The target is a Roadblock/LAMTOR2 domain-containing protein from Zetaproteobacteria.

Target sequence: MQQNTSIKLDIRLRSILEETCQQYGLRSLLLADHDGLPVCHAGEISHAGMAAIAPELIRVGNHAARLGEYDSITCIALILEDSHLMVLRDVEINGTPYVLALDTTSVPPRIKQVLNTLRDRIAEAMNAYS

Starting binder, a nanobody numbered sequentially along the chain shown: EVQLVESGGGLVEAGGSLRLSCVASGLTDSIERMAWFRQVPGQEREFVSHILVVVDYTYYADSVKGRFTISRDNAKNAMYLQMNELKPDDTAVYYCAALVFYSSGGPPHLFHWFWGQGTQVTVSS

The two are predicted to dock like this:
């Protein structure tokens, strides 16, 4: 499927992702759609395949949370042997699910607020430029 | 720098099966995944399935899950889509695609889809 992103939206999304990487010292950040197809990214790409499996990992994580009598997960964090820490989270924007994938060396403080702010900035861009 | 050639399309009755093939050539070392998309005239291309090159992870759109199987043959640089229990709604041009991420020391870091020419699948009722 061809990405249906306008040039103006693509530029704004890249700016949001780049600013977020700079603010929190992330190695990279990827936005993917609900099938794991890349929409936009910033930083050194080393994890596009991880975004492809993220929807399944998140579904399993949420299932595990419910079996433990919790409501849901905030994100999935993978500590990788090559000094990468990958954070995966689904987000919903205007009724459509997407995936955020972060590559970093440490979890940013208040990761839930970081992810929610990023989701909101992306949503703003999609509403303004779509 | 990546060329993709599909084959195996055709006309089949509902409930039947077809197997699509895609052969990749050129600078294939940078392919991150191979995929099948399909398109009905007047509609946007629809994702069908993909397979990641490094670990052969497979994923399917909901509309085809359980009926279609994607696979790859590394030795032949080939990818396949086994389509079973075909429905008239599966009628489309099917495109093989390859996703490549370009990495450099300068901006912007980009990904790019390479596309085949497409093969027609027609499912009669």
């Amino acid at each position: 499927m061809q990405q249906n992103t306008s040039i103006k939206l693509d530029i704004r999304l890249r700016s949001i992702l780049e600013e977020t990487c700079q603010q929190y010292g992330l190695r990279s950040l990827l936005l993917a759609d609900h099938d794991g197809l890349p929409v936009c990214h910033a930083g050194e790409i080393s994890h596009a395949g991880m975004a492809a499996i993220a929807p399944e990992l998140i579904r399993v994580g949420n299932h595990a949370a419910r079996l433990g009598e919790y409501d849901s997960i905030t994100c999935i964090a993978l500590i990788l042997e090559d000094s990468h820490l990958m954070v995966l989270r689904d987000v919903e924007i205007n009724g459509t699910p997407y995936v955020l994938a972060l590559d970093t060396t440490s979890v940013p403080p208040r990761i839930k607020q970081v992810l929610n702010t990023l989701r909101d900035r992306i949503a703003e861009a999609m509403n303004a430029y779509s | 720098e990546v060329q993709l050639v599909e084959s195996g399309g055709g006309l089949v009755e509902a409930g039947g099966s077809l197997r699509l093939s895609c052969v990749a050539s050129g600078l294939t070392d940078s392919i991150e995944r191979m995929a099948w998309f399909r398109q009905v005239p007047g509609q946007e291309r629809e994702f069908v399935s993909h397979i990641l090159v490094v670990v052969d992870y497979t994923y399917y759109a909901d509309s085809v899950k359980g009926r279609f199987t994607i696979s790859r043959d590394n030795a032949k640089n080939a990818m396949y889509l086994q389509m079973n229990e075909l429905k008239p709604d599966d009628t489309a041009v099917y495109y093989c695609a390859a996703l490549v991420f370009y990495s450099s020391g300068g901006p912007p870091h980009l990904f790019h889809w390479f596309w085949g020419q497409g093969t027609q699948v027609t499912v009669s009722s």

The complexes described here are modelled, and the changes in binding come from a computational model's scoring of those predicted interfaces, not from measurement.

The first variant put arginine in place of Leu52, methionine in place of Phe101 and methionine in place of Ser103. Predicted affinity was much lower, and the starting design remained the parent sequence. Leu52, in CDR2, had packed against the target's Gly49 and Ala52, while Phe101, in CDR3, had rested on the target's Pro38, Ile45 and Ala48. Ser103, also in CDR3, had no steady contact to lose. The model could not place the variant reliably, so its new contacts can't be read. One likely problem was the positive charge that Arg52 brought to a small, nonpolar patch, but the three swaps came together and their effects can't be separated.

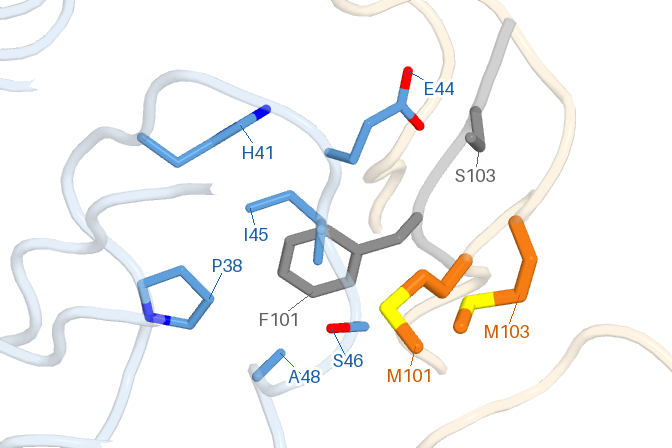
Methionine in place of Phe101 and of Ser103, laid onto the earlier design's pose, with old side chains gray, new ones orange, and the target's Pro38, His41, Glu44, Ile45, Ser46 and Ala48 blue. Only one of the repeated predictions is pictured each time, with dashes for its possible hydrogen bonds; only those that persist from model to model count as bonds in the text.

Next came methionine in place of Arg33 in CDR1, with tyrosine in place of Phe101 and arginine in place of His109, both in CDR3. Together these swaps were predicted to be advantageous, and the variant became the new parent sequence. Arg33 had hydrogen-bonded through its side chain to the backbone of the target's Gly36 and Ala48; Met33 packed on Leu37 and Pro38 instead. Tyr101 gave up Phe101's greasy contacts but packed on His41 and Ser46 and hydrogen-bonded to His41. His109 had used its own backbone to bond to His41, whereas the Arg109 side chain reached the backbone of Glu44. Elsewhere, the binder's His50 gained a hydrogen bond to the backbone of Asp35 and packing on Leu37, while Tyr59 lost its hydrogen bond to Asp35. A plausible reason for the gain is that a nonpolar Met33 suited Leu37 and Pro38 better than a charged side chain did, though the contacts don't single out any one swap.

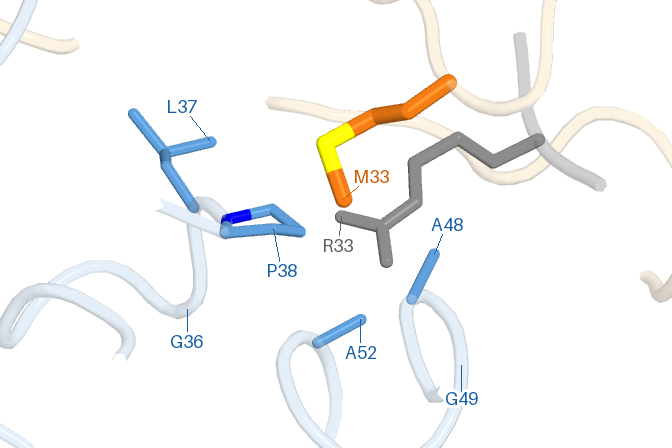
Methionine in place of Arg33, shown with the target's Gly36, Leu37, Pro38, Ala48, Gly49 and Ala52.

The following variant carried a single swap, arginine in place of Pro107 in CDR3. It was predicted to be tolerated, with affinity essentially unchanged, and the parent sequence stayed as it was. Neither Pro107 nor Arg107 made a steady contact with the target. The only shift was at the binder's Phe111, which no longer packed on the target's Cys40. The likely reading is that residue 107 sat too far from the target for its side chain to matter much.

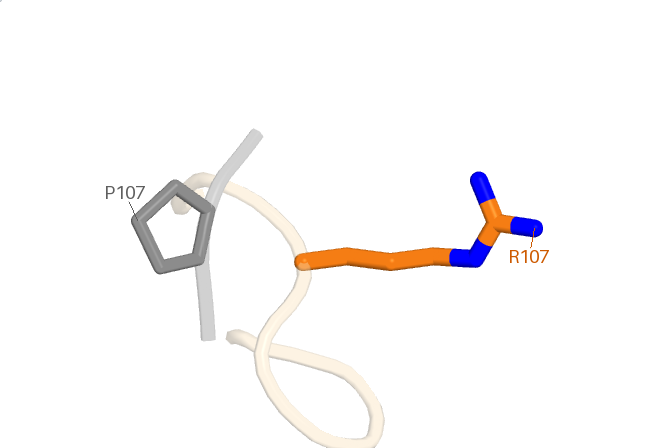
Arginine in place of Pro107, with no target residue close enough to be drawn.

Lysine in place of Val54, a CDR2 residue, was tried alone. Predicted affinity increased, and the variant was carried forward as the parent sequence. The contacts don't explain why. Val54 had not touched the target steadily and Lys54 didn't either, while the binder's Glu32 actually lost its hydrogen bond to the target's Ser46 and its packing on Ala48. The swap replaced a nonpolar side chain with a positively charged one, but nothing in the modelled interface shows how that charge would have helped.

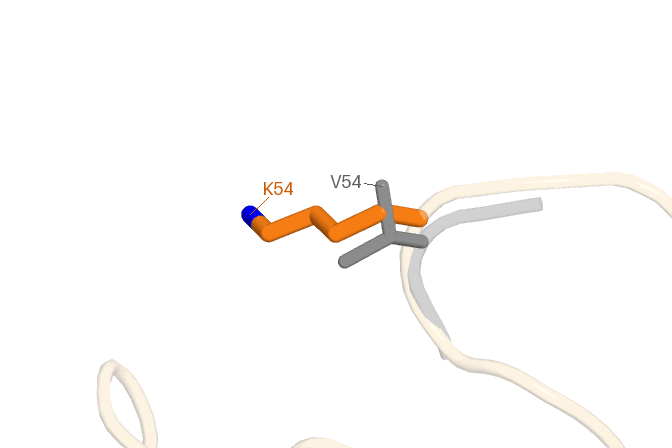
Lysine in place of Val54, with no target residue close enough to be drawn.

Three neighbouring parts of CDR3 changed in the next variant: methionine in place of Tyr101, proline in place of Arg109 and methionine in place of Leu110. The combination was predicted to be damaging, and the parent sequence was kept. Met101 still packed on the target's His41 and Ser46 but lost Tyr101's hydrogen bond to His41. Arg109 had made only slight contact with Arg14, Gly43 and Glu44; Pro109 packed on His41. Met110 packed on Arg14, where Leu110 had only grazed Asp10, and Phe111 lost its packing on Ser46. New contacts therefore didn't bring a gain. The loss of an aromatic ring at residue 101 may have contributed, although the other two swaps could have been responsible as well.

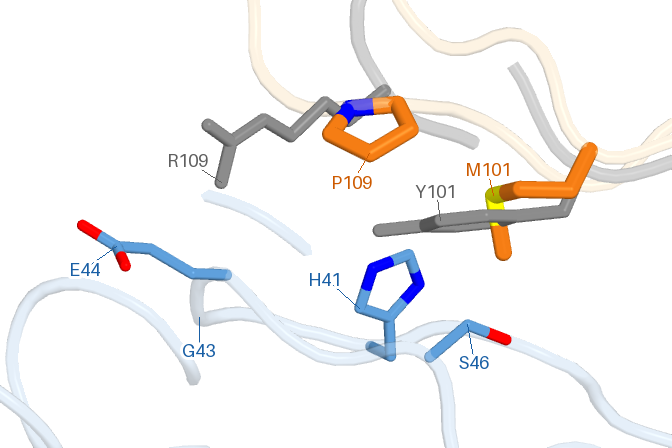
Methionine in place of Tyr101 and proline in place of Arg109, near the target's His41, Gly43, Glu44 and Ser46.

Another variant placed lysine in place of both Leu52 and Tyr57 in CDR2, and phenylalanine in place of Leu110 in CDR3. Predicted affinity was far lower, so the parent sequence stood. In the parent, Leu52 packed on the target's Gly49 and Ala52, and Tyr57 packed on Ala52 and Ile53 while hydrogen-bonding to Glu56. Leu110 made only a glancing contact with Asp10. No dependable arrangement was found for the variant. Two lysines would have put charge where the parent had nonpolar packing, a probable cost even with an acidic Glu56 nearby, but the swaps weren't tested separately here.

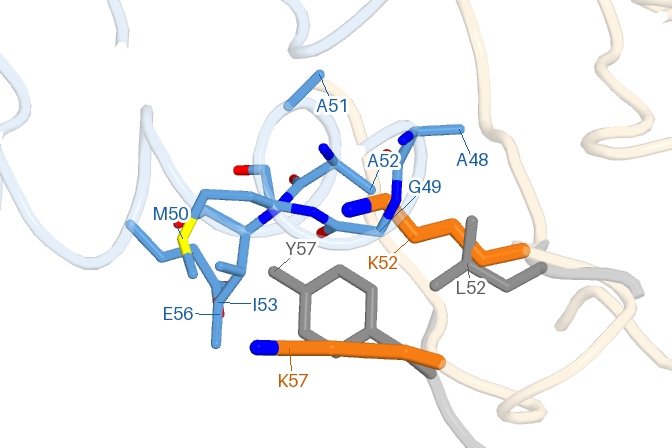
Lysine in place of Leu52 and of Tyr57, laid onto the earlier design's pose, around the target's Ala48, Gly49, Met50, Ala51, Ala52, Ile53 and Glu56.

Serine in place of His50, glutamine in place of Leu52 and glutamine in place of Arg109 were then combined. This variant was predicted to be severely damaging and was not carried forward. His50, in CDR2, had hydrogen-bonded to the backbone of the target's Asp35 and packed on Leu37 and Ala52, beside the nonpolar footing of Leu52 on Gly49 and Ala52. Arg109 had been only lightly engaged. The variant's pose was too uncertain to show what replaced those contacts. Smaller or more polar side chains at residues 50 and 52 probably offered less nonpolar packing, though the blame can't be divided among the three.

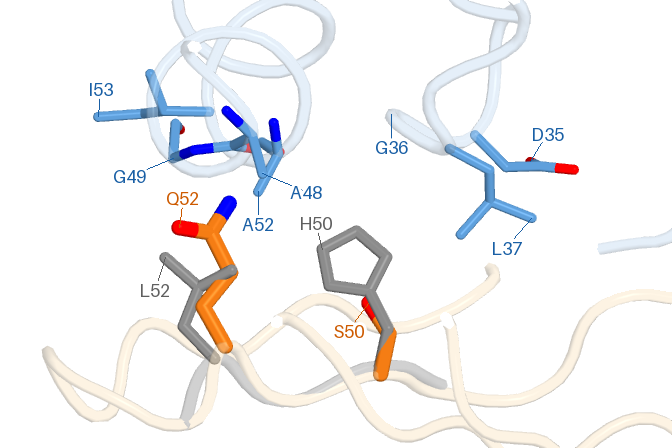
Serine in place of His50 and glutamine in place of Leu52, laid onto the earlier design's pose, by the target's Asp35, Gly36, Leu37, Ala48, Gly49, Ala52 and Ile53.

Phenylalanine in place of Tyr57 was a narrow test, since it removed only the hydroxyl group. Predicted affinity decreased, and the parent sequence was retained. Phe57 kept the packing on the target's Ala52 and Ile53 but lost the hydrogen bond to Glu56. Nearby, the binder's Tyr59 also stopped packing on Glu56, while Pro108 picked up contact with Arg14. With the ring still in place, the missing hydroxyl was the most likely cause.

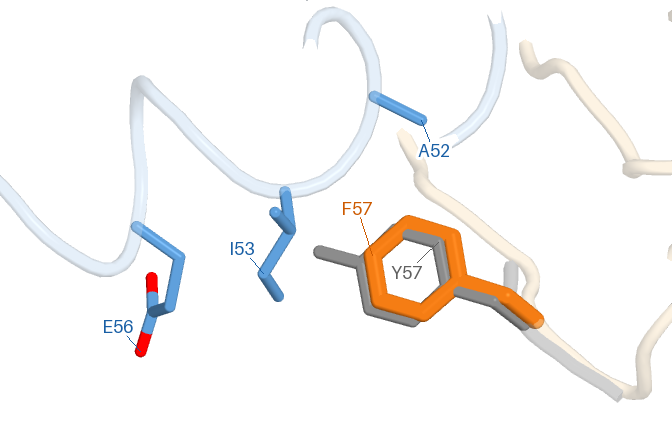
Phenylalanine in place of Tyr57, beside the target's Ala52, Ile53 and Glu56.

Leucine in place of Tyr57, again a lone swap, went further by removing the ring as well. It was predicted to be highly damaging, and the parent sequence was unchanged. The side chain at residue 57 had been packing on the target's Ala52 and Ile53 and bonding to Glu56, but the model gave no trustworthy position for Leu57. Leucine is nonpolar, so greasiness alone evidently didn't satisfy this spot in the model; the likely deficit was the absence of both the aromatic ring and the hydroxyl.

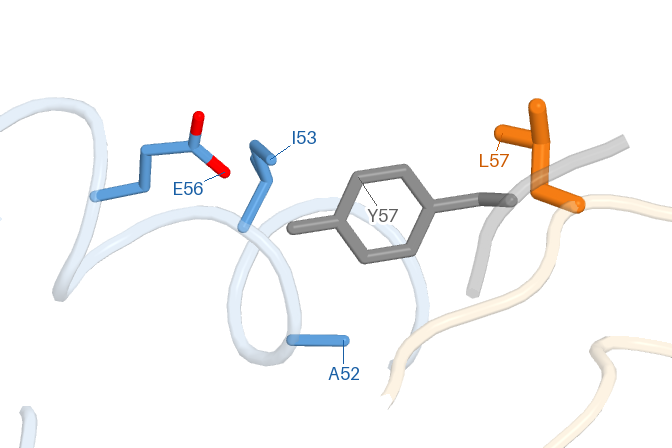
Leucine in place of Tyr57, beside the target's Ala52, Ile53 and Glu56.

Glycine in place of Leu110 stripped a CDR3 side chain down to a hydrogen atom. The swap was predicted to be tolerated, with no real change in affinity, and it was not carried forward. Leu110 had only brushed the target's Asp10, and Gly110 made no steady contact. Around it, Tyr101 lost its hydrogen bond to His41 and Met33 its packing on Pro38, while Glu32 and Phe111 each gained packing on Ala48. The small contribution of Leu110 to the parent's interface probably explains why its removal cost so little.

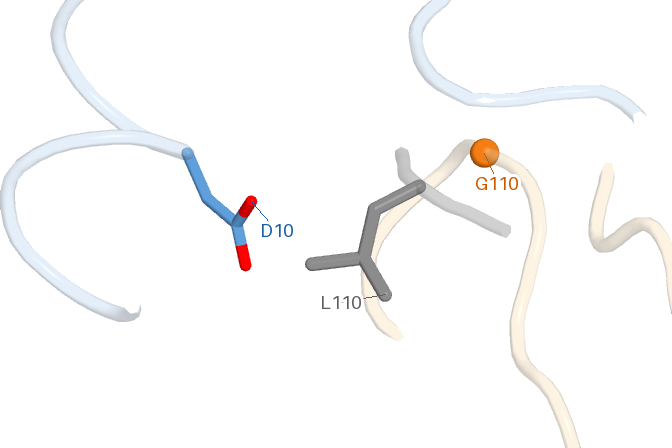
Glycine in place of Leu110, near the target's Asp10.

Alanine in place of Glu32, valine in place of Tyr57 and arginine in place of Leu110 formed the next combination. Its predicted affinity was much lower, and the parent sequence remained. Glu32, in CDR1, had been only lightly in contact with the target's Ser46 and Ala48; Tyr57 had the fuller role, against Ala52, Ile53 and Glu56. The variant could not be positioned with confidence. Val57, like Leu57 before it, lacked both ring and hydroxyl, which probably accounted for much of the harm, but Ala32 and Arg110 may have added to it.

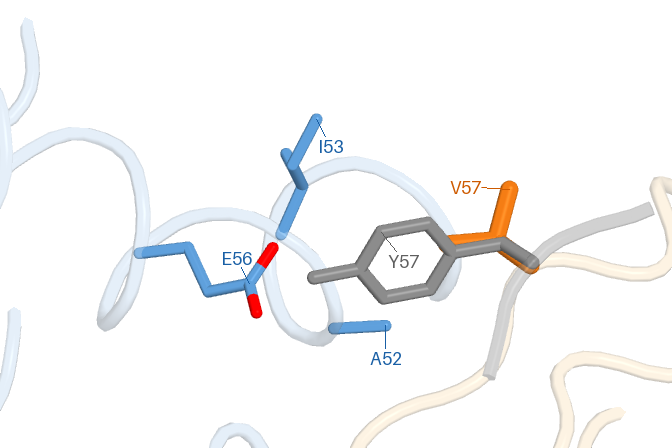
Valine in place of Tyr57, laid onto the earlier design's pose, beside the target's Ala52, Ile53 and Glu56.

A further variant joined tyrosine in place of His50, threonine in place of Tyr57 and phenylalanine in place of Trp113. The set was predicted to be strongly damaging, leaving the parent sequence as it was. His50 had held the backbone of the target's Asp35 and packed on Leu37 and Ala52, Tyr57 had packed on Ala52 and Ile53 and bonded to Glu56, and Trp113, late in CDR3, had packed on Leu37. The new contacts remained unresolved. Thr57 did retain a hydroxyl, but not the aromatic ring, and that loss was a likely contributor alongside the untested effects of the other two swaps.

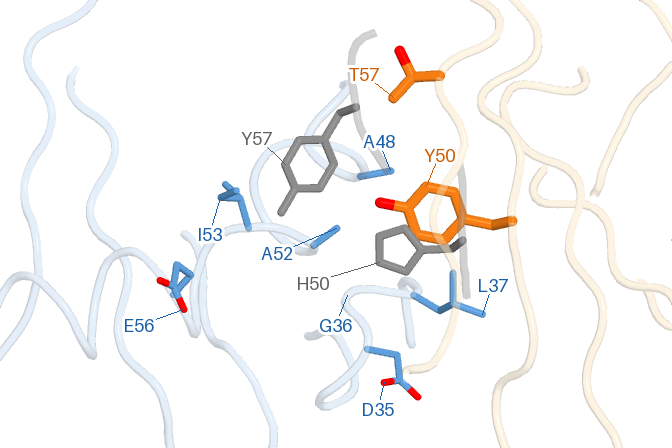
Tyrosine in place of His50 and threonine in place of Tyr57, near the target's Asp35, Gly36, Leu37, Ala48, Ala52, Ile53 and Glu56.

Serine in place of Gly105, in CDR3, was tested by itself. Predicted affinity held steady, and the parent sequence was not replaced. Gly105 had no steady contact with the target, and neither did Ser105. No other contact changed. The small polar side chain was probably accommodated because it lay away from the interface.

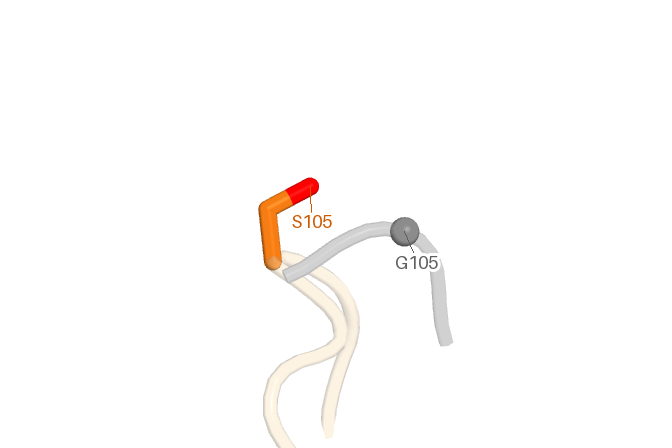
Serine in place of Gly105, with the old binder laid onto the new pose and no target residue close enough to be drawn.

The next variant had proline in place of Asp56 in CDR2, with tryptophan in place of Tyr101 and arginine in place of Pro107 in CDR3. It was predicted to be advantageous and became the parent sequence. Trp101 packed on the target's His41 and Ser46 as Tyr101 had, but without the hydrogen bond to His41. Residues 56 and 107 made no steady contact before or after. Glu32 regained its hydrogen bond to Ser46 and its packing on Ala48, and Phe111 exchanged Cys40 for Ala48. The larger aromatic surface of Trp101 may have helped. Arg107 had been neutral alone in an earlier parent, but Pro56 was never isolated, so the credit stays shared.

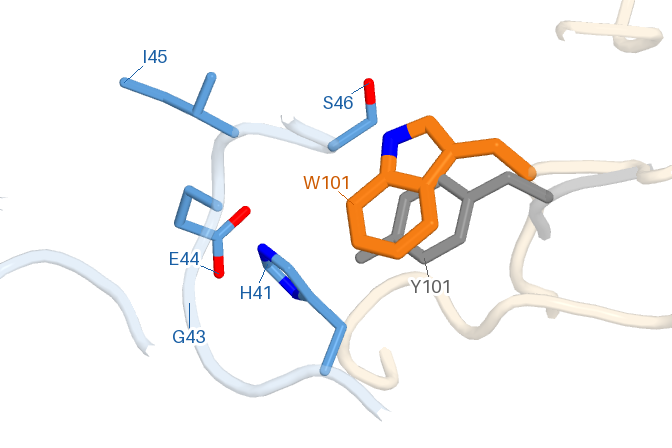
Tryptophan in place of Tyr101, among the target's His41, Gly43, Glu44, Ile45 and Ser46.

Isoleucine in place of Trp101, tyrosine in place of Pro108 and tyrosine in place of Trp113 were introduced together in CDR3. Predicted affinity was lower, and the parent sequence was kept. Ile101 lost the packing on the target's His41 and Ser46, retaining only faint contact with Ala48. Tyr108 gained packing on Arg14. Tyr113 still packed on Leu37 and added hydrogen bonds, one from its backbone to Asn4 and one from its side chain to the backbone of Pro38. Yet Glu32 lost its contacts with Ser46 and Ala48, and His50 its packing on Leu37. Losing the aromatic surface at residue 101 probably outweighed some of the gains, though this combination can't prove it.

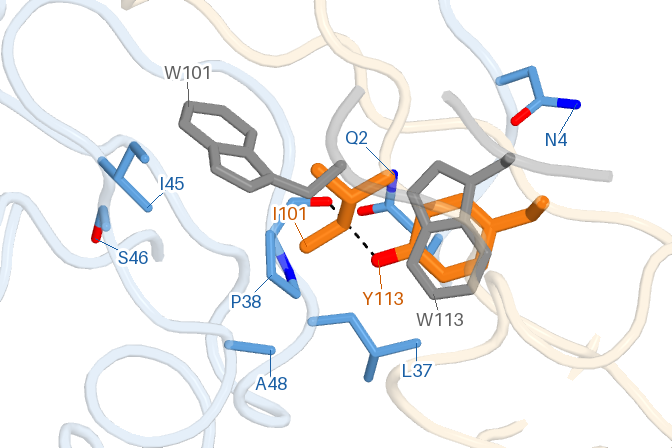
Tyrosine in place of Trp113 and isoleucine in place of Trp101, near the target's Gln2, Asn4, Leu37, Pro38, Ile45, Ser46 and Ala48.

The best design overall was therefore the variant with Pro56, Trp101 and Arg107, which also carried Met33, Lys54 and Arg109 from earlier rounds. Its predicted affinity was far higher than the starting design's, with moderate confidence in the modelled interface.

Best design: EVQLVESGGGLVEAGGSLRLSCVASGLTDSIEMMAWFRQVPGQEREFVSHILVKVPYTYYADSVKGRFTISRDNAKNAMYLQMNELKPDDTAVYYCAALVWYSSGGRPRLFHWFWGQGTQVTVSS

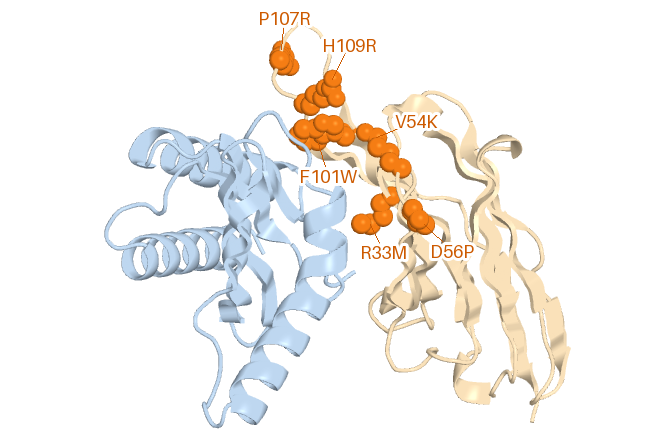
The whole complex, with the target pale blue, the binder pale orange, and the side chains that differ from the start shown as orange spheres.

For this target, the predictions most clearly favor keeping tyrosine at binder residue 57. Its ring suits the target's Ala52 and Ile53, and its hydroxyl reaches Glu56; phenylalanine alone was worse and leucine alone far worse, while lysine, valine and threonine appeared only in badly scoring combinations. At residue 101, they favor a broad aromatic side chain against His41 and Ser46. Tyrosine and then tryptophan came with gains, methionine and isoleucine with losses, always alongside other swaps.

Leu52 is best kept nonpolar against Gly49 and Ala52, since arginine, lysine and glutamine all featured in strongly damaging sets, though never alone. The same caution supports keeping His50 near Asp35, Leu37 and Ala52, and Trp113 on Leu37. Met33 and Arg109 arrived in a favorable combination, so their separate worth is unknown. Lys54 improved the prediction by itself, without a visible contact to explain it. Residues 105, 107 and 110 offer more freedom: serine, arginine and glycine, respectively, were each tolerated alone. Above all, the predictions advise against trading the aromatic and nonpolar contacts at the center of this interface for charged or small polar side chains, and against assuming that an added contact means tighter binding.